How do you grip a surface where an exposed β-strand edge runs between hydrophobic patches and charged side chains? A binder has to satisfy the strand's backbone hydrogen bonds while presenting suitable chemistry on either side. Here the target is an ATP-binding cassette domain-containing protein from Streptococcus dysgalactiae, and the binder is a 63-residue minibinder. All structures and binding effects below are a prediction model's estimates, not measurements.

Target sequence: MEILTLSHYQLEVGGNLLLSINQLHLHQGDKVFLIGDNGSGKTSFLQTLIGERRSYQGQLSLHSDVAYLLQLQAAQNQSGGEKVMASLKALFQKNASLLILDEPTNYLDLVAMEALERCLKQYPYPFVLVSHDQQFVSSVVNRCYVIRDGQLEEIDKDHF

Starting binder: MDDDDLVNVFFRIRSPDGKHVLHVKVVEKEDGVEVEMRPLDAPADEDWVRRVLRSILKLFGLL

A model of the two together, with the target as the first chain:
Amino acid sequence: MEILTLSHYQLEVGGNLLLSINQLHLHQGDKVFLIGDNGSGKTSFLQTLIGERRSYQGQLSLHSDVAYLLQLQAAQNQSGGEKVMASLKALFQKNASLLILDEPTNYLDLVAMEALERCLKQYPYPFVLVSHDQQFVSSVVNRCYVIRDGQLEEIDKDHF
Amino acid sequence: MDDDDLVNVFFRIRSPDGKHVLHVKVVEKEDGVEVEMRPLDAPADEDWVRRVLRSILKLFGLL
């Protein structure tokens, strides 16, 4: 079952074309790792999926509810980590048909990271994950996309 | 702890009849959450928006 379809999608930020995607299909069962350098448009792209950003052209068809965690700036104290964990619990309880986690492992201790890994391995719906922790990512994803030169390219999950 | 940088949680929720989409932004703070709701395509039914708000608050343990 298709969850997300993009066709002739073009993302503009500040009047500049940042990302072009001719065709993308995500299906039930897709556990996606999204890779890109800072400034490549990862977060802006994800924001168009949730409706936070509307600066794109082309077709975007999303056949399910979405839940999205974005950690913009974490508190520099213990309560910041507790808020991240509370947010993650809410997202997993919602059971949205697409889950997007944008750098969810920042400021998590080892116990919290192991709990998140278990939750993602058992999560019955597709997800998109952005993270710098490649060992964590490789244990939970089954598809990998990279943003390179303003284009989205699927690569082998064993070659990132 | 009077001010902190926050985790943002977003939901995109479609109405049961499929005609309306609601963007929900939840900003987690030290003492609670702030919830912002915005219809994306067309004005949404006020009763449905309230039901969504209640479900979000329950998810965060506030009801």

The binder's first strand pairs with the target's V66–L70 edge, and its helix lies against target A90–K94. Residue numbers refer to the binder unless marked as the target's. Each design is compared with the baseline, the best sequence so far.

We begin with N8A/R12Q/L59K. N8 and R12 pair through their backbones with target L70 and V66, R12 also lies against target I50 and L62, and L59 meets target Q93 and K94. The combination is predicted to be deleterious. No reliable pose emerges, though shortening R12 or putting lysine beside target K94 could plausibly hurt.

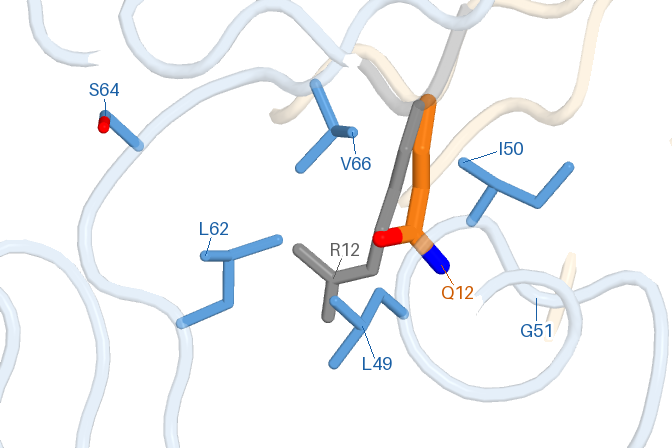
R12Q near target I50, L62 and V66, with the old side chain gray, the new one orange and target residues blue, as in the other close-ups. Throughout, dashed lines are the polar contacts of just the one model drawn; the discussion ignores those that don't recur across predictions.

In D5F/H23K, D5 only grazes target Q73 and A75, while H23 contacts target G51 and hydrogen-bonds to target E52. Predicted affinity decreases. The binding mode becomes uncertain, so contacts cannot explain why.

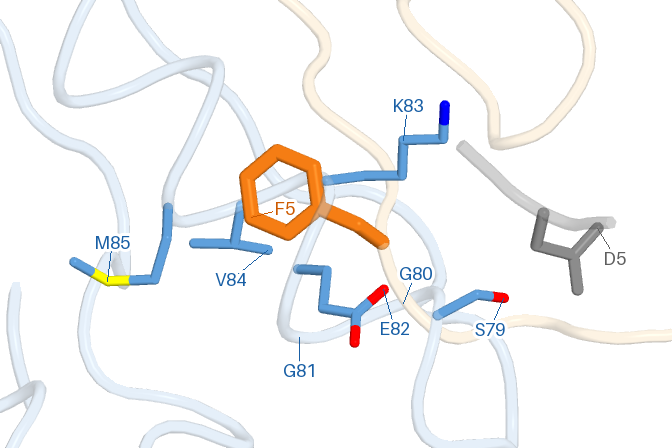
D5F, overlaid on the baseline pose, near target G80, K83 and V84.

F11H/R12M alters the middle of the paired strand, where F11 rests on target A67, L91 and K94, and R12 covers target I50, L62 and V66. This is predicted to be highly damaging. There is no trustworthy pose, but histidine may be too polar for its patch, and methionine lacks arginine's hydrogen-bonding tip.

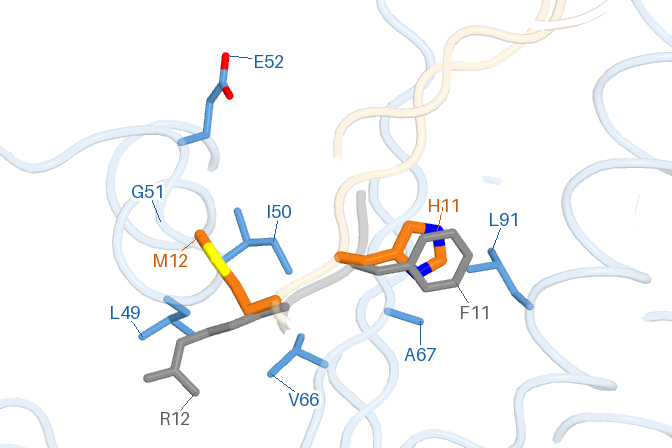
F11H/R12M, overlaid on the baseline pose, near target I50, V66, A67 and L91.

L6E/R12K changes R12 again, along with a leucine that brushes target L72 and Q73. Predicted affinity falls sharply. With placement again unresolved, we can say only that keeping a positive charge at 12 is not enough in this pairing.

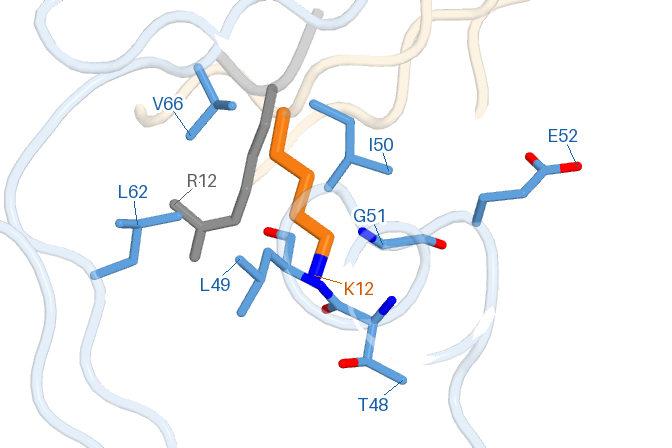
R12K, overlaid on the baseline pose, near target I50, L62 and V66.

D4F/V7T replaces an aspartate with no stable contact and a valine nestled against target L69, K83 and V84. It is far inferior by the score. The model finds no convincing pose; threonine resembles valine in shape, but its hydroxyl may suit this greasy patch poorly.

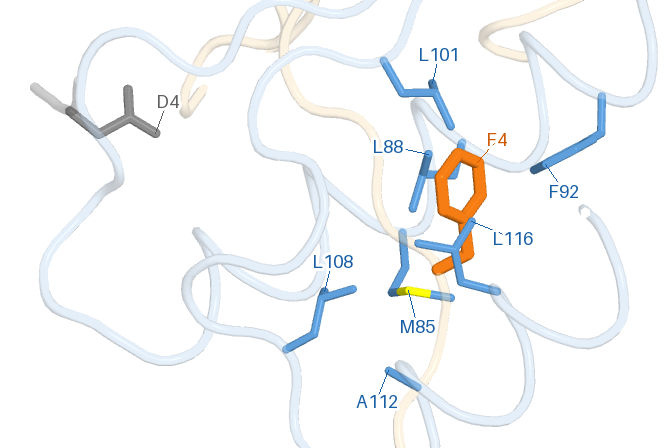
D4F, overlaid on the baseline pose, near target M85, L88 and L108.

H23L/S55E takes away the histidine bonded to target E52 and a helix serine that makes no lasting contact. Predicted affinity increases greatly, and this becomes the baseline. L23 leans on target E52, R38 gains a salt bridge to that same residue, and E55 forms one with target K94. The new charge pairs probably help, although the two mutations cannot be credited separately.

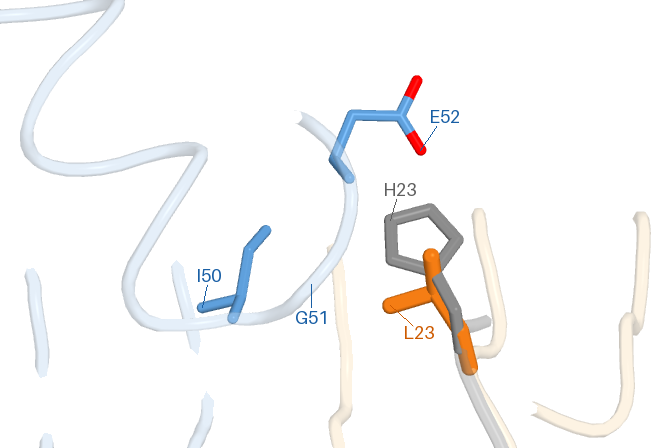
H23L beside target I50, G51 and E52.

In N8I/E28V, N8 pairs with target L70 and touches target L72, while E28 hydrogen-bonds to target S87. The pair is predicted to be beneficial and is carried forward. I8 keeps both contacts, V28 sits lightly by target K83 and S87, and L6 shifts toward target G80 and V84. Both new residues are β-branched and favor strands, which may outweigh the lost hydrogen bond.

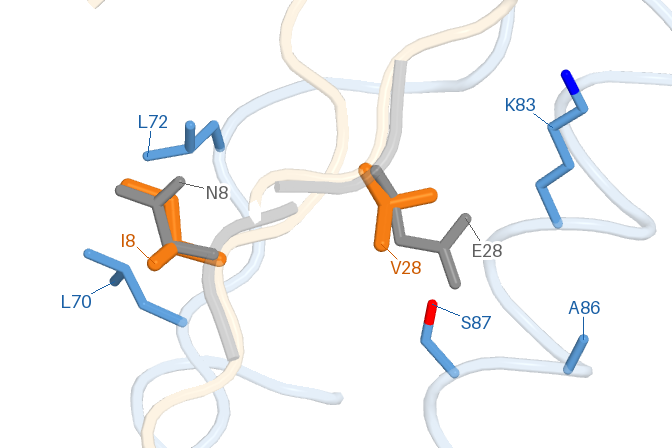
N8I/E28V with target L70, L72, K83 and S87.

E34K/M37H/A42E changes third-strand and loop residues that have no persistent target contact. The design is superior by the score and becomes the baseline. The new side chains also stay off the target, but L40 now reaches target G51. Any benefit is presumably indirect, perhaps through the binder's own conformation.

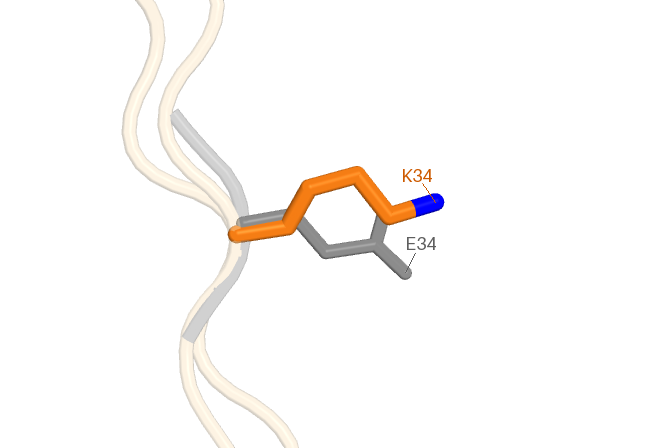
E34K, with no target residue close enough to draw.

Next is L6A/F10L. L6 now pairs with target L72 and contacts target Q73 and G80, while F10 spans target I50, E52 and Y68. The change is predicted to be strongly deleterious. A6 bonds to the target Q73 backbone instead, and L10 keeps its strand pairing but its side chain touches only target I50. Both smaller residues probably leave space unfilled.

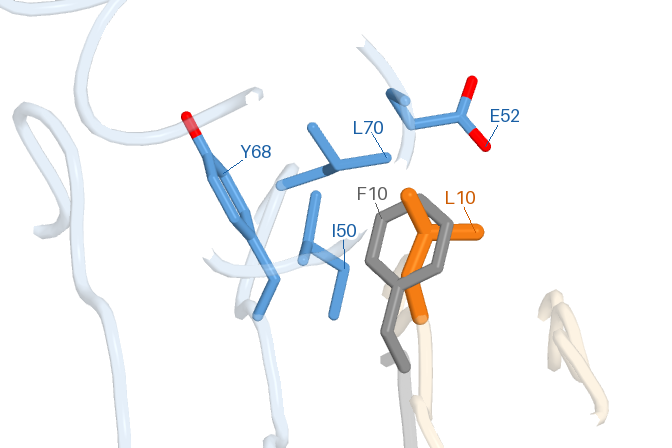
F10L with target I50, E52, Y68 and L70.

F10L/L40E combines that phenylalanine swap with a change to L40, which touches target G51 and makes a backbone hydrogen bond to target R54. Predicted affinity drops steeply. L10 meets target I50, E52 and L70 but no longer lies against target Y68. E40 loses target G51, and the N-terminal bonds to target L72 and Q73 disappear. A new salt bridge from D41 to target R54 apparently cannot compensate.

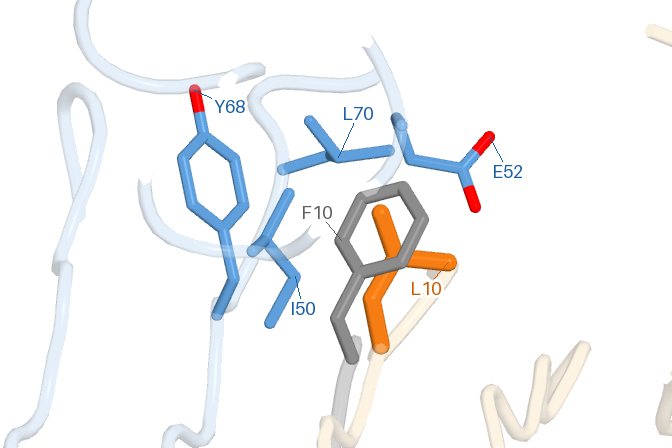
F10L among target I50, E52, Y68 and L70.

F10M/L40V tries other hydrophobic residues at these sites, over target Y68 and G51 respectively. It is much inferior by the score. Both keep their former partners, and M10 adds target L70, yet the same N-terminal bonds vanish. A flexible chain may position the strand less well than a flat ring.

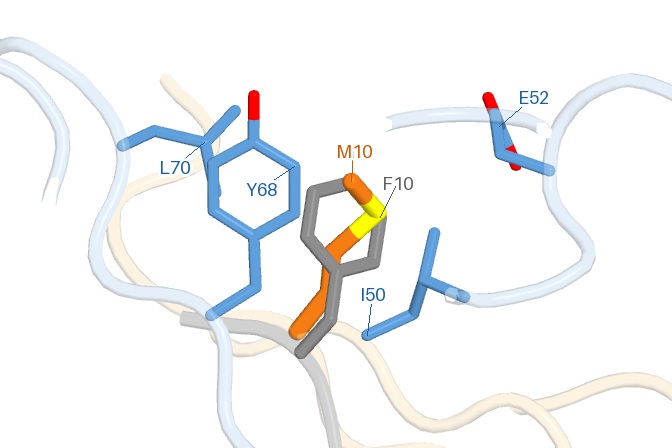
F10M among target I50, E52, Y68 and L70.

In L23R/E30K/F60N, L23 touches target E52, E30 hydrogen-bonds to the backbone of target Q76 and G80, and F60 covers target S87 and A90. The set is predicted to be very damaging. R23 gains a salt bridge to target E52, but K30 and N60 both disengage. Lysine cannot accept hydrogen bonds as glutamate does, and asparagine offers little nonpolar surface, so these losses probably dominate.

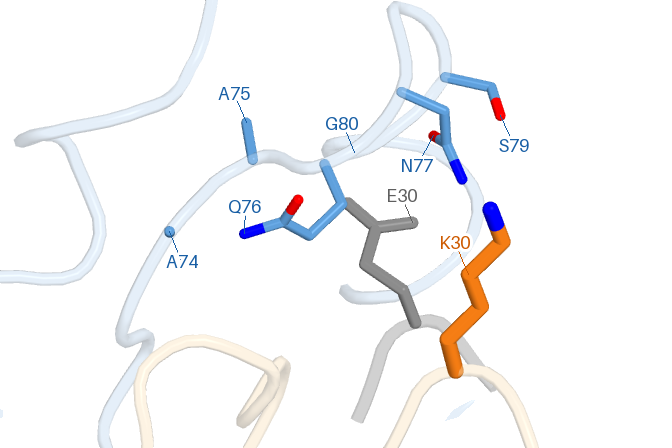
E30K near target Q76, S79 and G80.

L6Y/V7S changes the leucine by target Q73 and G80 and the valine against target L69, Q71 and V84. Predicted affinity decreases. Y6 reaches target A75, G80 and K83, while S7 trades its packing for a hydrogen bond to target S87. That is probably a poor exchange, and V9 also loses target L69.

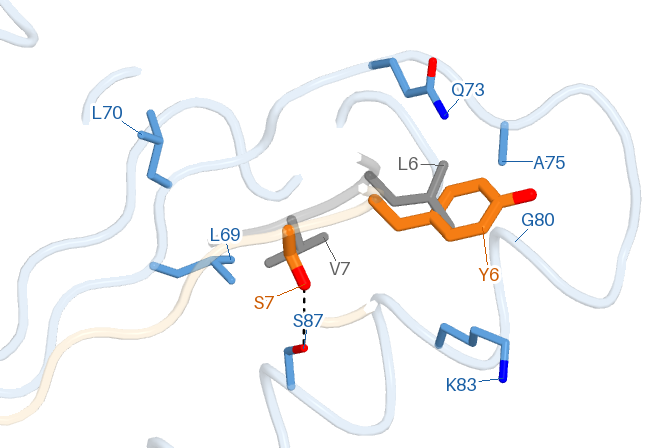
L6Y/V7S with target L69, A75, G80, K83 and S87.

V7L/K29L enlarges that valine over target L69 and V84 and replaces a lysine that skims target K83. The result is predicted to be deleterious. L7 keeps its partners and adds target S87, and L29 remains peripheral, but E55 loses its salt bridge to target K94. Extra bulk may nudge the helix out of place.

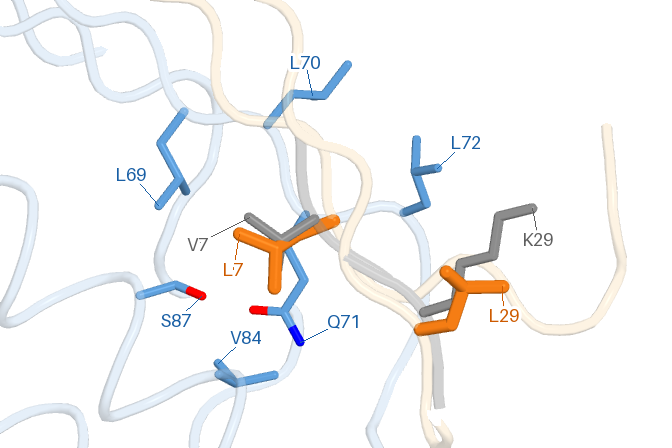
V7L/K29L with target L69, Q71, V84 and S87.

For V28A/K29N, V28 rests against target K83, with K29 at the fringe of the same residue. Predicted affinity decreases substantially. Both replacements hardly reach target K83, and V7 and V9 lose target L69. Alanine and asparagine are weak strand formers, so the sheet may loosen.

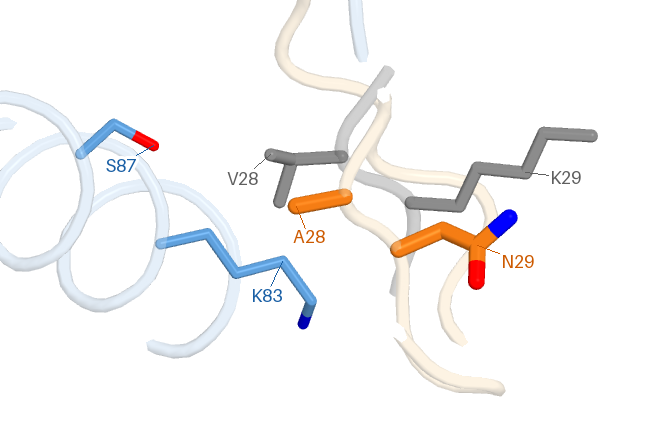
V28A/K29N near target K83 and S87.

D4E/F10L/F60Y alters D4, marginally near target Q73, plus the rings over target Y68 (F10) and target S87 and A90 (F60). It is inferior by the score. E4 makes no lasting contact, while L10 and Y60 keep their partners. L6 again loses its pairing with target L72, as in every design lacking F10, which suggests the ring helps align the strand.

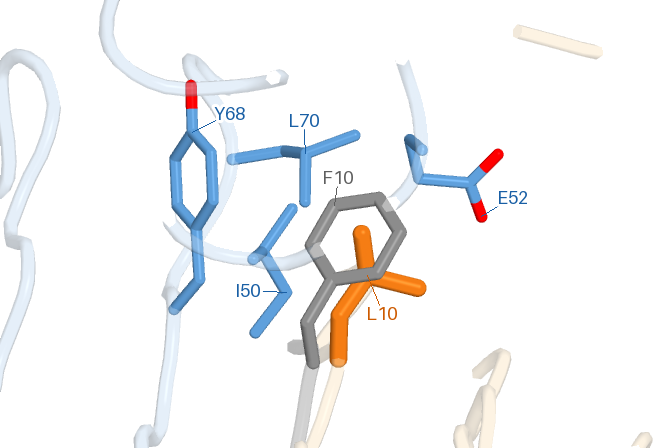
F10L beside target I50, E52, Y68 and L70.

In D3H/L6I/V28S, the D3 backbone bonds to target Q73, L6 pairs with target L72 and touches target G80, and V28 meets target K83. The trio is predicted to be severely damaging. H3 bonds to target N77 instead, I6 switches its pairing to target Q73, and S28 scarcely reaches target K83. V7 also leaves target L69, so the N-terminal end has probably slipped into a poorer fit.

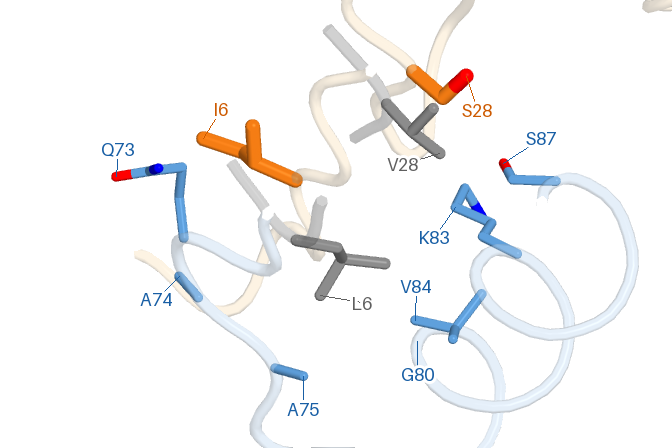
L6I/V28S near target Q73, G80, K83 and S87.

The best design overall carries N8I/H23L/E28V/E34K/M37H/A42E/S55E. It has a confidently modelled interface and is far superior to the start by the score.

Final binder: MDDDDLVIVFFRIRSPDGKHVLLVKVVVKEDGVKVEHRPLDEPADEDWVRRVLREILKLFGLL

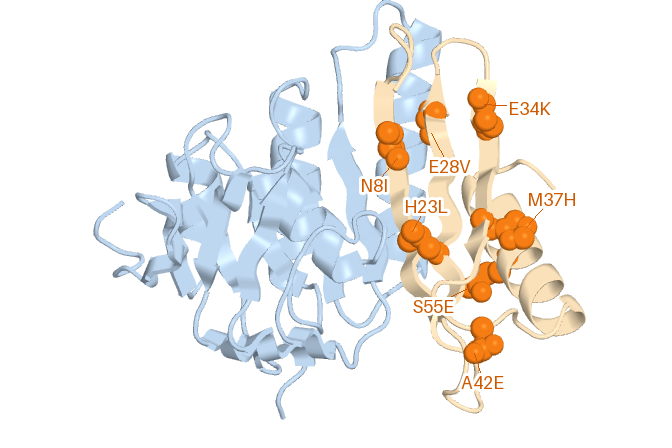
The final complex, with the target pale blue, the binder pale orange and side chains that differ from the start as orange spheres.

So what does this target want? Mutations always came in groups, so individual preferences are inferences. The predictions favor a strand at positions 6–12 paired with target V66–L72, with leucine at 6, compact valine at 7 against target L69 and V84, isoleucine at 8, aromatic rings at 10 and 11, and arginine at 12. Around it, they favor leucine at 23, valine at 28, a hydrogen-bond acceptor at 30, a large ring at 60, and charge pairs from R38 to target E52 and from E55 to target K94. They disfavor polar or bulkier residues at 7, nonaromatic ones at 10, small ones at 28, and trading hydrophobic packing for a lone polar contact.